# Mutations in a minibinder designed against a Solanum transcription cofactor

Target, a transcription cofactor from Solanum: MEMNIDNNTPAPVHSTVQTENENGVDWQEELYQKIKSMKEMYLSDVNNLYEKIASEVQHSLPNDRIEKLKMLKMTLERIMLFLRLNKHDINLVQKEKLPSVEKHISFFLSGKNLHKPTSSPMQG

Starting binder: SPSLTFEDQVRIVAGFVSLVAEQNGEDNPRVDRIAREARRELRRARGDPREMERVADRFLDRLQSA

Predicted complex (target, then binder):
């Protein structure tokens, strides 16, 4: 039995596809552009901090401090993987992680004056 | 650790603050206050890497046990 699509009032399907911005290329492209901007601004500093923490973990005797540094190391690894996402890797899971990633970067790099004019010397 | 600078220690504490806040659902103002307090205490220990490490450790412990 073949179901015949007569009469379509399927025009609503096309007009309501505006939600495709959320499911399709636009929201994925928007997120990718945001991630790419974050990568350009922060990845070098994030990686620098990561390398220092990883070195400390590797060269120190185990203790409570090192266990906490291991947690930070893993978080920085997740952040760097997130910042290196290609457009086609982006899905709803990554979309949900963006606020957390931004927040962590903001705190990890709080000692750097990322928004301050470079022409104004900073006094410590 | 001798290889970690003042800025590194501030970033370590601030990063850990954000992790604990995320786990506990705490808002940013309290998290920001703790991070600012840590920066002030680390600044007072500047020039003494072992004291900076001890300060950072106390803040990490405070955050984990809070």
């Amino acid at each position: 039995m073949e179901m015949n699509i007569d009469n379509n009032t399927p025009a609503p399907v096309h007009s309501t596809v505006q939600t495709e911005n959320e499911n399709g290329v636009d929201w994925q492209e928007e997120l990718y552009q945001k991630i790419k901007s974050m990568k350009e601004m922060y990845l070098s500093d994030v990686n620098n901090l990561y390398e220092k923490i990883a070195s400390e973990v590797q060269h120190s005797l185990p203790n409570d401090r090192i266990e906490k540094l291991k947690m930070l190391k893993m978080t920085l690894e997740r952040i760097m993987l997130f910042l290196r996402l290609n457009k086609h890797d982006i899905n709803l899971v990554q979309k949900e992680k963006l606020p957390s990633v931004e927040k962590h970067i903001s705190f990890f790099l709080s000692g750097k004056n990322l928004h301050k004019p470079t022409s104004s010397p900073m006094q410590g | 650790s001798p290889s970690l600078t003042f800025e590194d220690q501030v970033r370590i504490v601030a990063g850990f603050v954000s992790l604990v806040a995320e786990q506990n659902g705490e808002d940013n103002p309290r998290v920001d206050r703790i991070a600012r307090e840590a920066r002030r205490e680390l600044r007072r220990a500047r020039g003494d890497p072992r004291e900076m490490e001890r300060v950072a450790d106390r803040f990490l412990d405070r955050l984990q046990s809070a």

All structures described here, and every gain, loss or lack of change, were computational predictions rather than measurements.

## Phe16→Val and Leu60→Phe

The binder mutations Phe16→Val and Leu60→Phe were expected to hurt greatly, so the starting design remained the parent sequence. In the binder's first helix, Phe16 had lain against the target's Lys68, Met71 and Leu72, whereas the smaller valine missed Met71. Position 60, in the third helix, met target Lys68 with either side chain. Poorer filling at position 16 was a plausible cause, although Phe60 could have contributed.

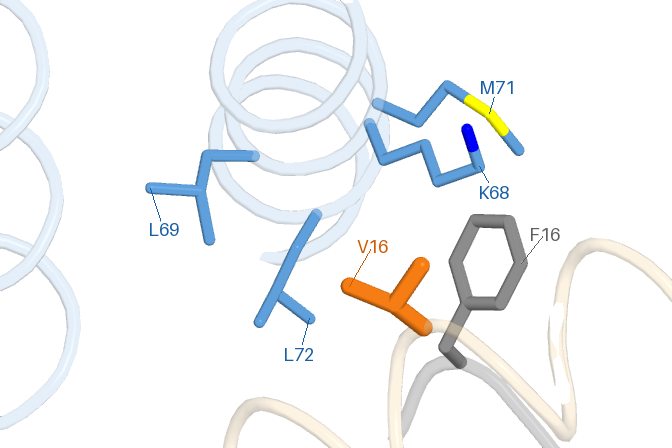
Phe16→Val beside target Lys68, Met71 and Leu72, with the old side chain gray, the new one orange and target residues blue. The close-ups each come from a single predicted structure, whose polar contacts are dashed; the text follows the consensus of the predictions, so the two can differ.

## Pro2→Leu and Leu4→Phe

Pro2→Leu and Leu4→Phe, in the binder's N-terminal loop, were expected to help, and this mutant became the parent sequence. Leu4 had reached only Lys52 on the target, but the broader phenylalanine also covered Ile53 and Glu56. Position 2 had no stable contact before or after, which suggested, without proving, that the ring brought the benefit.

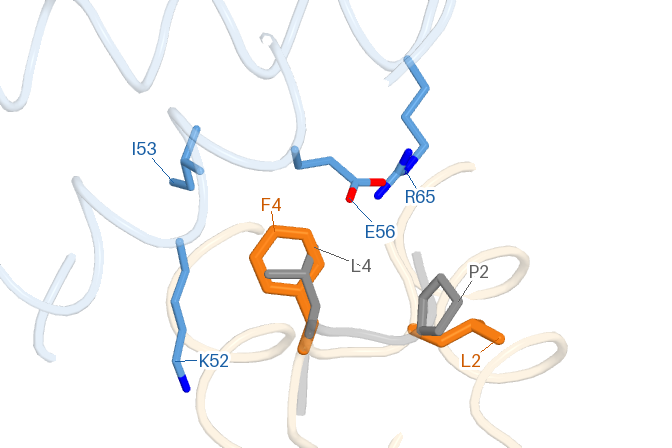
Leu4→Phe and Pro2→Leu, with target Lys52, Ile53 and Glu56.

## Asp8→Ser and Arg11→Phe

Combining Asp8→Ser with Arg11→Phe in the first helix was expected to hurt severely, and both were discarded. Asp8 had formed a salt bridge with the target's Lys52, while Arg11 had rested on its Leu49, Phe108 and Leu109. The mutant could not be placed reliably on the target, so the lost charge pair and the rigid new ring both remained suspects.

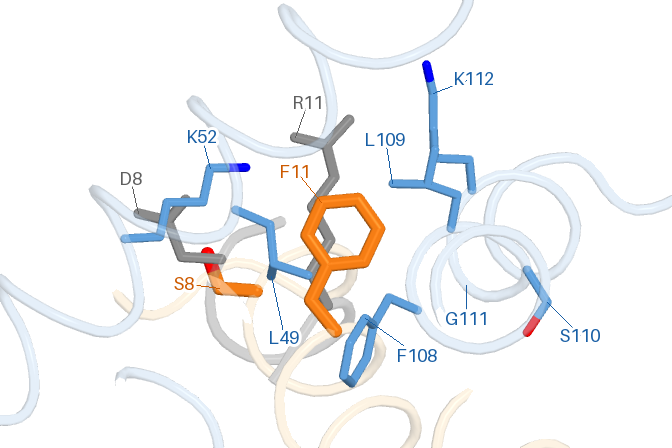
Asp8→Ser and Arg11→Phe, with target Leu49, Lys52, Phe108 and Leu109.

## Val17→Thr and Glu26→Pro

Val17→Thr and Glu26→Pro were together expected to help, and both entered the parent sequence. In the first helix, threonine leaned on target Phe107 just as the similarly shaped valine had. Loop position 26 stayed clear of the target. The contacts did not explain the gain, though proline might have stiffened the loop.

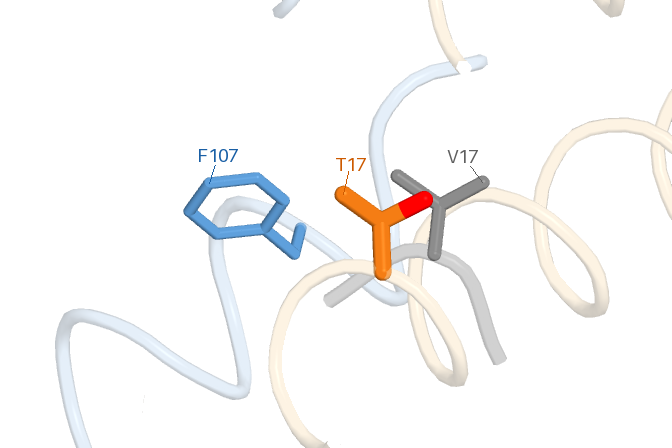
Val17→Thr beside target Phe107.

## Leu19→Ile and Asn28→Ser

The mutant carrying Leu19→Ile and Asn28→Ser was set aside because the pair was expected to hurt. Isoleucine retained leucine's contacts from the first helix to target Met71, Leu72 and Thr75, and loop position 28 had no lasting partner. Elsewhere, binder Phe16 lost target Leu72, and binder Arg11 traded target Leu49 for a salt bridge with Asp45. Branching closer to the backbone may have altered how the helix sat.

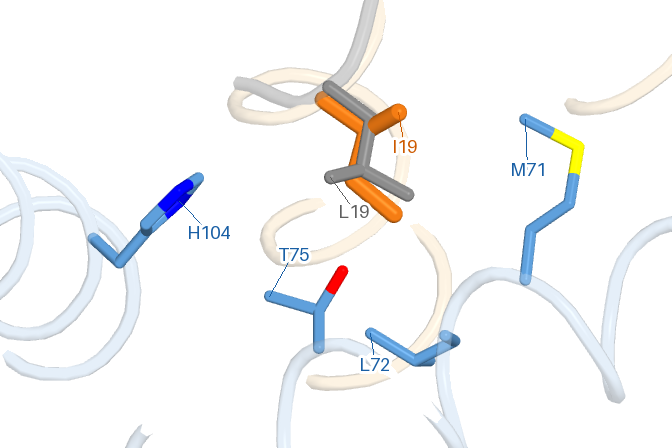
Leu19→Ile among target Met71, Leu72, Thr75 and His104.

## Ser1→Glu and Phe4→Leu

Ser1→Glu with Phe4→Leu was expected to hurt, and the parent sequence was kept. Ser1 had hydrogen-bonded to the target's Glu56, whereas glutamate, sharing that residue's charge, made no stable contact. Leu4 still met target Lys52 and Glu56 but fell short of Ile53. Either loss could have loosened the N-terminal loop.

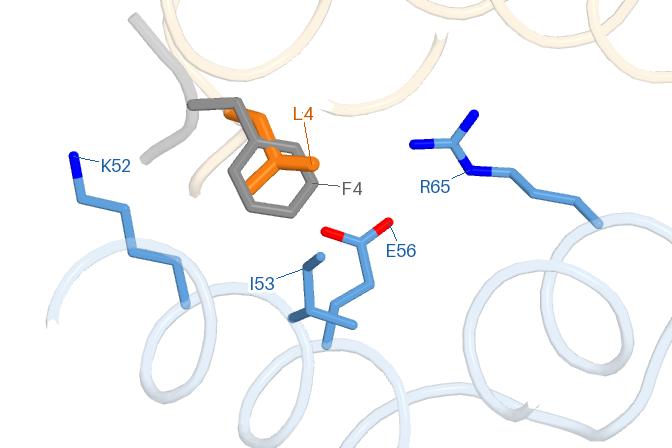
Phe4→Leu near target Lys52, Ile53 and Glu56.

## Arg11→Ala and Ile12→Glu

Introducing Arg11→Ala and Ile12→Glu was expected to hurt badly, and neither was retained. Ile12 had nestled among the target's hydrophobic Ile53, Leu69 and Leu72. The mutant bound differently in the model, with both new residues against target Met71 and Glu12 hydrogen-bonded to Thr75 and His104. The cost of burying a carboxylate, along with the missing arginine, probably disfavored the original arrangement.

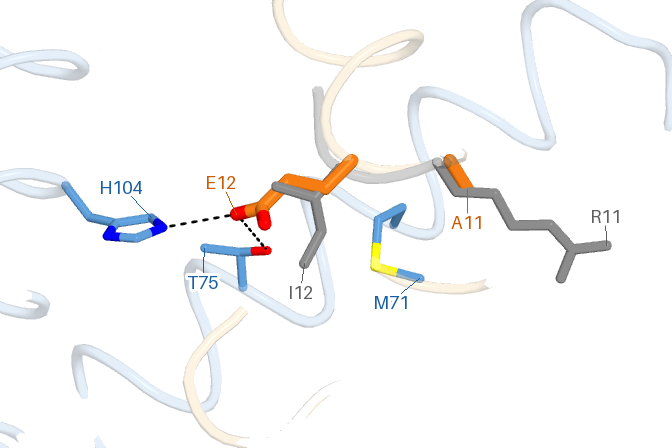
Ile12→Glu and Arg11→Ala with target Met71, Thr75 and His104, the parent binder being overlaid on the mutant's pose.

## Ala21→Ser and Phe59→Tyr

Ala21→Ser and Phe59→Tyr, each adding a hydroxyl, were expected to help and were carried into the parent sequence. Ser21, in the first helix, grazed target Lys103, where alanine had had no stable partner. Position 59, in the third helix, remained off the interface. So faint a contact left the improvement largely unexplained.

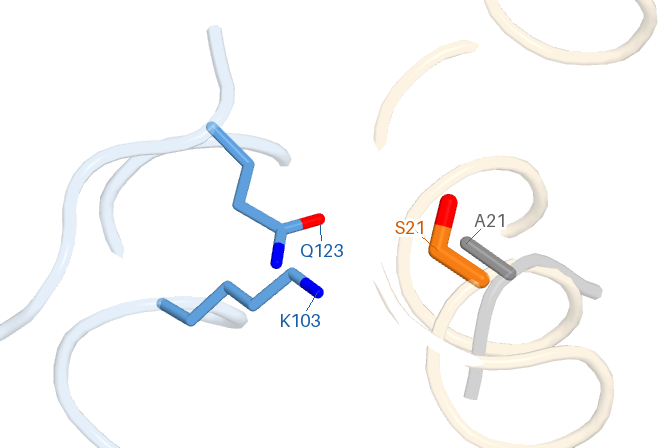
Ala21→Ser with target Lys103 and Gln123.

## Phe16→Glu and Asp57→Trp

Phe16→Glu together with Asp57→Trp was expected to hurt heavily, leaving the parent sequence unchanged. Phe16 had covered target Lys68, Met71 and Leu72, and Asp57, in the third helix, had lain against target Arg65. No dependable binding arrangement emerged for the mutant. Charge on a largely hydrophobic patch and bulk beside the arginine could each have been responsible.

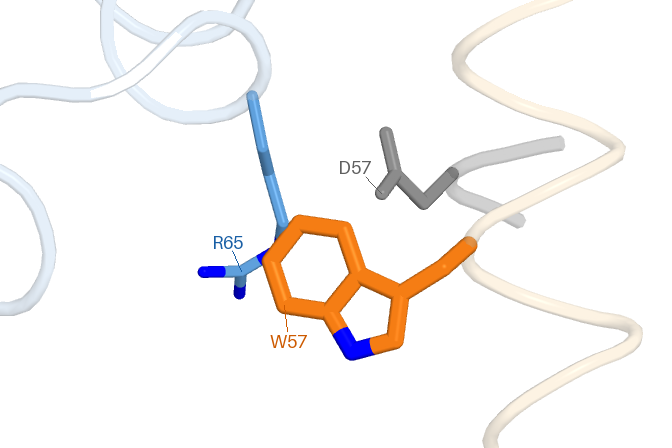
Asp57→Trp beside target Arg65, with the mutant overlaid on the parent's pose.

## Glu7→Gln and Arg11→Tyr

The first-helix mutations Glu7→Gln and Arg11→Tyr were expected to hurt considerably and were dropped. Gln7 gave up a marginal contact with target Gly111. Tyr11 hydrogen-bonded to the target's Asp45 and kept Leu49 and Phe108, but lost Leu109. Further along, binder Phe16 and Leu19 both left target Leu72. New salt bridges elsewhere apparently did not compensate for the poorer hydrophobic fit.

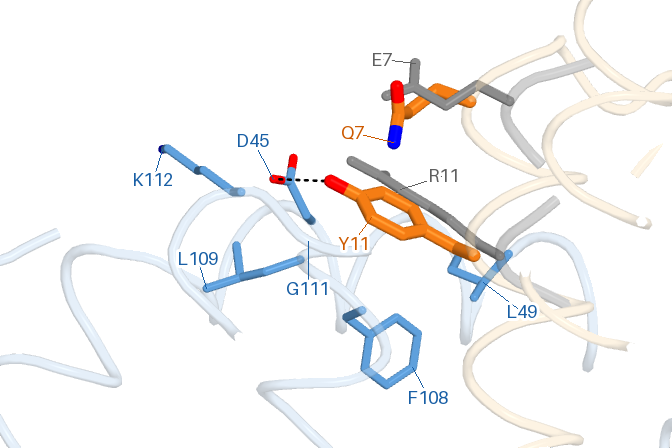
Arg11→Tyr and Glu7→Gln, with target Asp45, Leu49, Phe108, Leu109 and Gly111.

## Asp48→Ser and Leu60→Met

Asp48→Ser and Leu60→Met were expected neither to help nor to hurt appreciably, so the parent sequence stood. Loop position 48 lay off the interface, and flexible methionine took over leucine's contact with target Lys68. That lysine gained a salt bridge to binder Asp57 while losing contact with binder Gln64, changes that may have balanced.

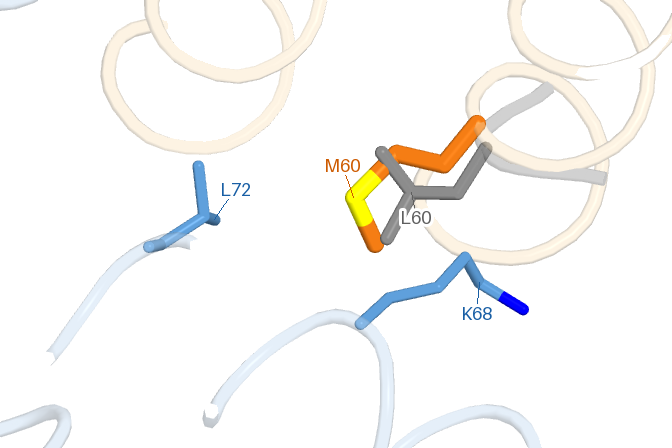
Leu60→Met near target Lys68 and Leu72.

## Phe4→Leu and Arg11→Asn

Little change was expected from Phe4→Leu with Arg11→Asn, and the mutant was not adopted. Leu4 only brushed target Lys52 and Arg65. Asn11, however, preserved the contacts with target Leu49, Phe108 and Leu109 and hydrogen-bonded to the backbone of Phe108, Ser110 and Gly111. It also removed a positive charge from beside target Lys112. These gains may have offset the loss of the ring at position 4.

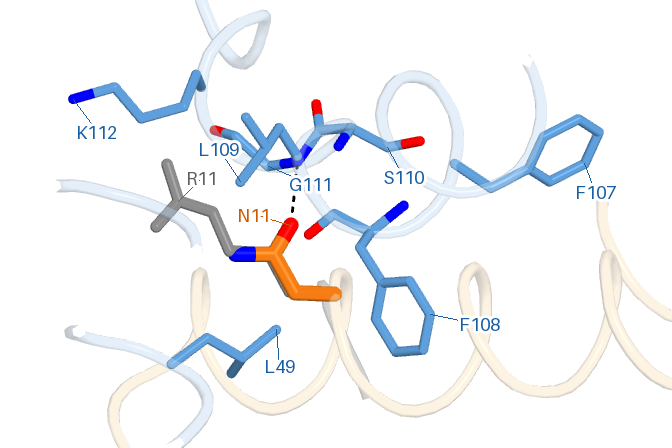
Arg11→Asn with target Leu49, Phe108, Leu109, Ser110 and Gly111.

## Arg11→Leu and Pro26→Ala

Arg11→Leu paired with Pro26→Ala was expected to hurt markedly and was not kept. Leu11 met the target's Phe108 and Gly111 but neither Leu49 nor Leu109, and binder Phe16 and Leu19 slipped off target Leu72. Position 26 again made no stable contact. A purely hydrophobic side chain seemed ill suited to position 11, though removing the proline might also have mattered.

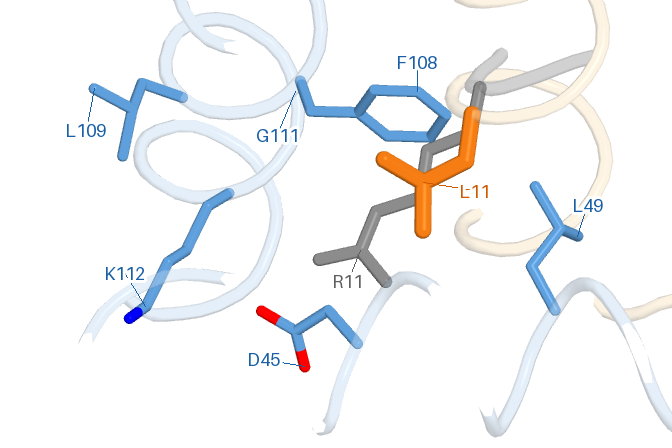
Arg11→Leu with target Leu49, Phe108, Leu109 and Gly111.

## Glu7→Lys and Arg11→Leu

With Glu7→Lys and Arg11→Leu, the mutations were expected to hurt sharply, and the parent sequence stayed. Lys7 formed a salt bridge with target Asp45, and Leu11 settled on the target's Asp45, Val46, Leu49 and Leu109. The binder shifted, separating its Phe4, Ile12 and Thr17 from target Glu56, Leu69 and Phe107, respectively. Two poor results with different accompanying mutations pointed toward Leu11 as a liability.

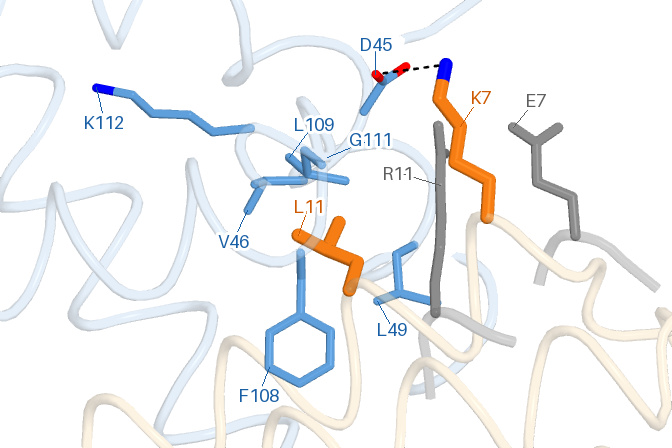
Arg11→Leu and Glu7→Lys, with target Asp45, Val46, Leu49 and Leu109.

## Arg11→Lys and Asp61→Tyr

For Arg11→Lys and Asp61→Tyr, the expected effect was roughly neutral, and neither was carried forward. Lysine, another long chain with a charged tip, reproduced arginine's packing against target Leu49, Phe108 and Leu109. In the third helix, Tyr61 replaced a salt bridge to target Lys68 with a glancing contact, suggesting that this charge pair was dispensable.

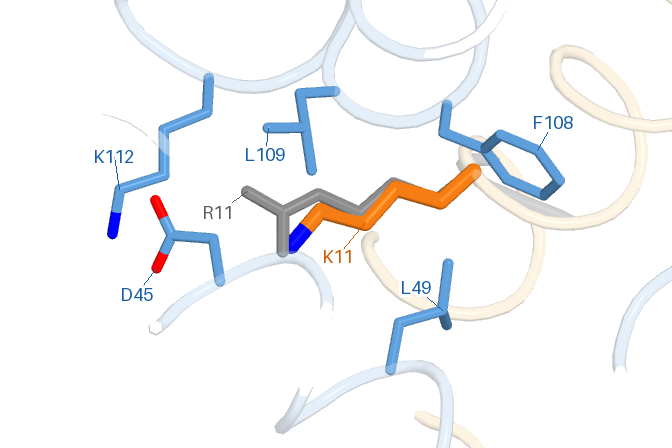
Arg11→Lys with target Leu49, Phe108, Leu109 and Lys112.

## Phe4→Tyr and Phe16→His

Phe4→Tyr and Phe16→His were expected to hurt substantially, so both phenylalanines stayed. Tyr4 gained a hydrogen bond to target Glu56 but lost Ile53. The smaller, more polar His16 kept only target Lys68, leaving Met71 and Leu72, and binder Ile12 parted from target Leu69. Reduced hydrophobic packing was the likely cause, though it could not be pinned on a single mutation.

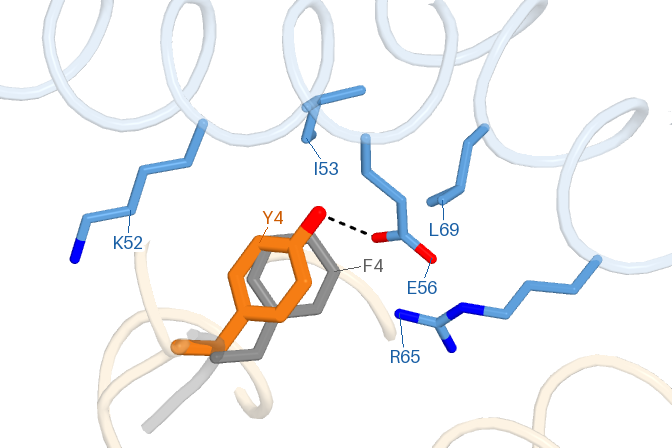
Phe4→Tyr near target Lys52, Ile53 and Glu56.

## Ser18→Gln and Ser21→Trp

Enlarging two first-helix residues through Ser18→Gln and Ser21→Trp was expected to hurt, and the mutant was passed over. Gln18 still lay against target His104 and Phe107 but lacked serine's hydrogen bond to the histidine. Trp21 reached target Phe107 and Leu114. The binder moved, possibly to accommodate the bulk, and its Arg11, Leu19 and Glu22 lost target Phe108, Thr75 and Ser100, respectively.

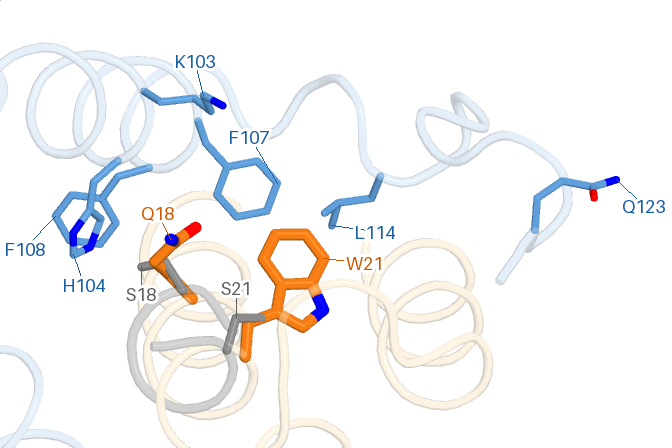
Ser18→Gln and Ser21→Trp, with target Lys103, His104, Phe107 and Leu114.

## Gln23→Thr and Asp57→Trp

Gln23→Thr with Asp57→Trp was expected to hurt a great deal, and the parent sequence was retained. Thr23, in the first helix, lost a faint contact with target Met71, while Trp57 lay against target Arg65 as aspartate had. These small differences did not explain so large an effect. Both Trp57 mutants fared badly, however, hinting that a small acidic residue better suited the arginine.

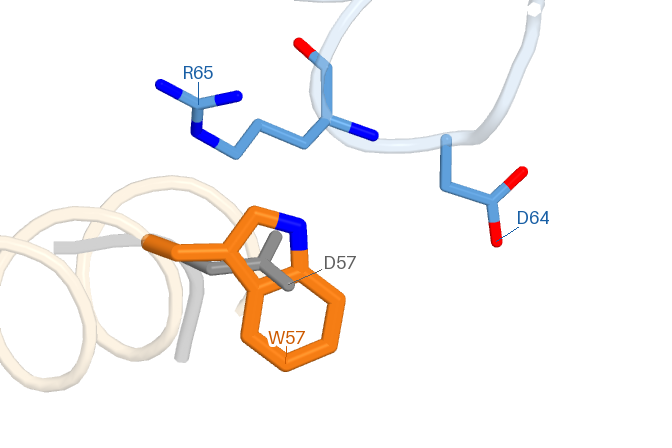
Asp57→Trp near target Asp64 and Arg65.

## The final design and what the target favored

The best design combined Pro2→Leu, Leu4→Phe, Val17→Thr, Ala21→Ser, Glu26→Pro and Phe59→Tyr. Together they were expected to help greatly relative to the start, and the interface was predicted with confidence.

Final binder: SLSFTFEDQVRIVAGFTSLVSEQNGPDNPRVDRIAREARRELRRARGDPREMERVADRYLDRLQSA

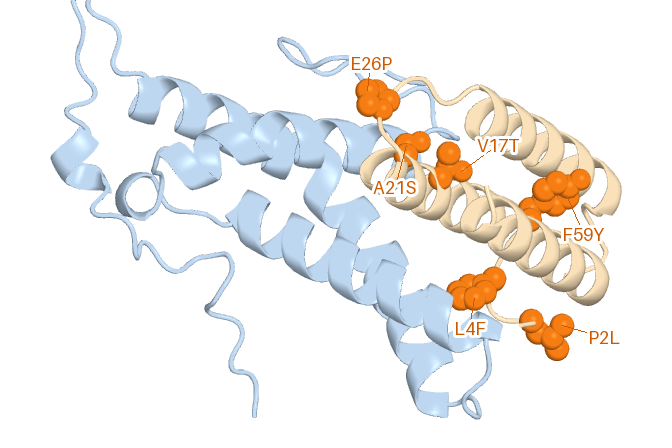
The final complex, with the target pale blue, the binder pale orange and side chains differing from the start as orange spheres.

Because mutations came in pairs, individual preferences remained inferences. The predictions favored a hydrophobic face on the binder's first helix, with Ile12, Phe16 and Leu19 converging on target Leu72 and covering nearby Ile53, Leu69, Met71 and Thr75. Mutants with smaller or polar residues at 16, charge at 12 or isoleucine at 19 all fared worse. At binder position 4, phenylalanine was favored, apparently for its reach to target Ile53.

Binder position 11 seemed to need a polar tip on a non-aromatic chain able to pack against target Leu49, Phe108 and Leu109. Arginine, lysine and asparagine all served, whereas every mutant with alanine, leucine, phenylalanine or tyrosine there did far worse.

Around this core, the favored design kept compact binder residues at 14, 17 and 18 against target Phe107, and a serine at 21. Hydrogen bonds ran from binder Ser1 to target Glu56, and from binder Ser18 and Glu22 to target His104. The binder's acidic Asp8, Glu53 and Asp57 faced target Lys52 and Arg65, while its positions 60 and 61 tolerated some variation. The predictions argued against bulk at 18 and 21 together, against tryptophan at 57, and against trading hydrophobic packing for new peripheral salt bridges.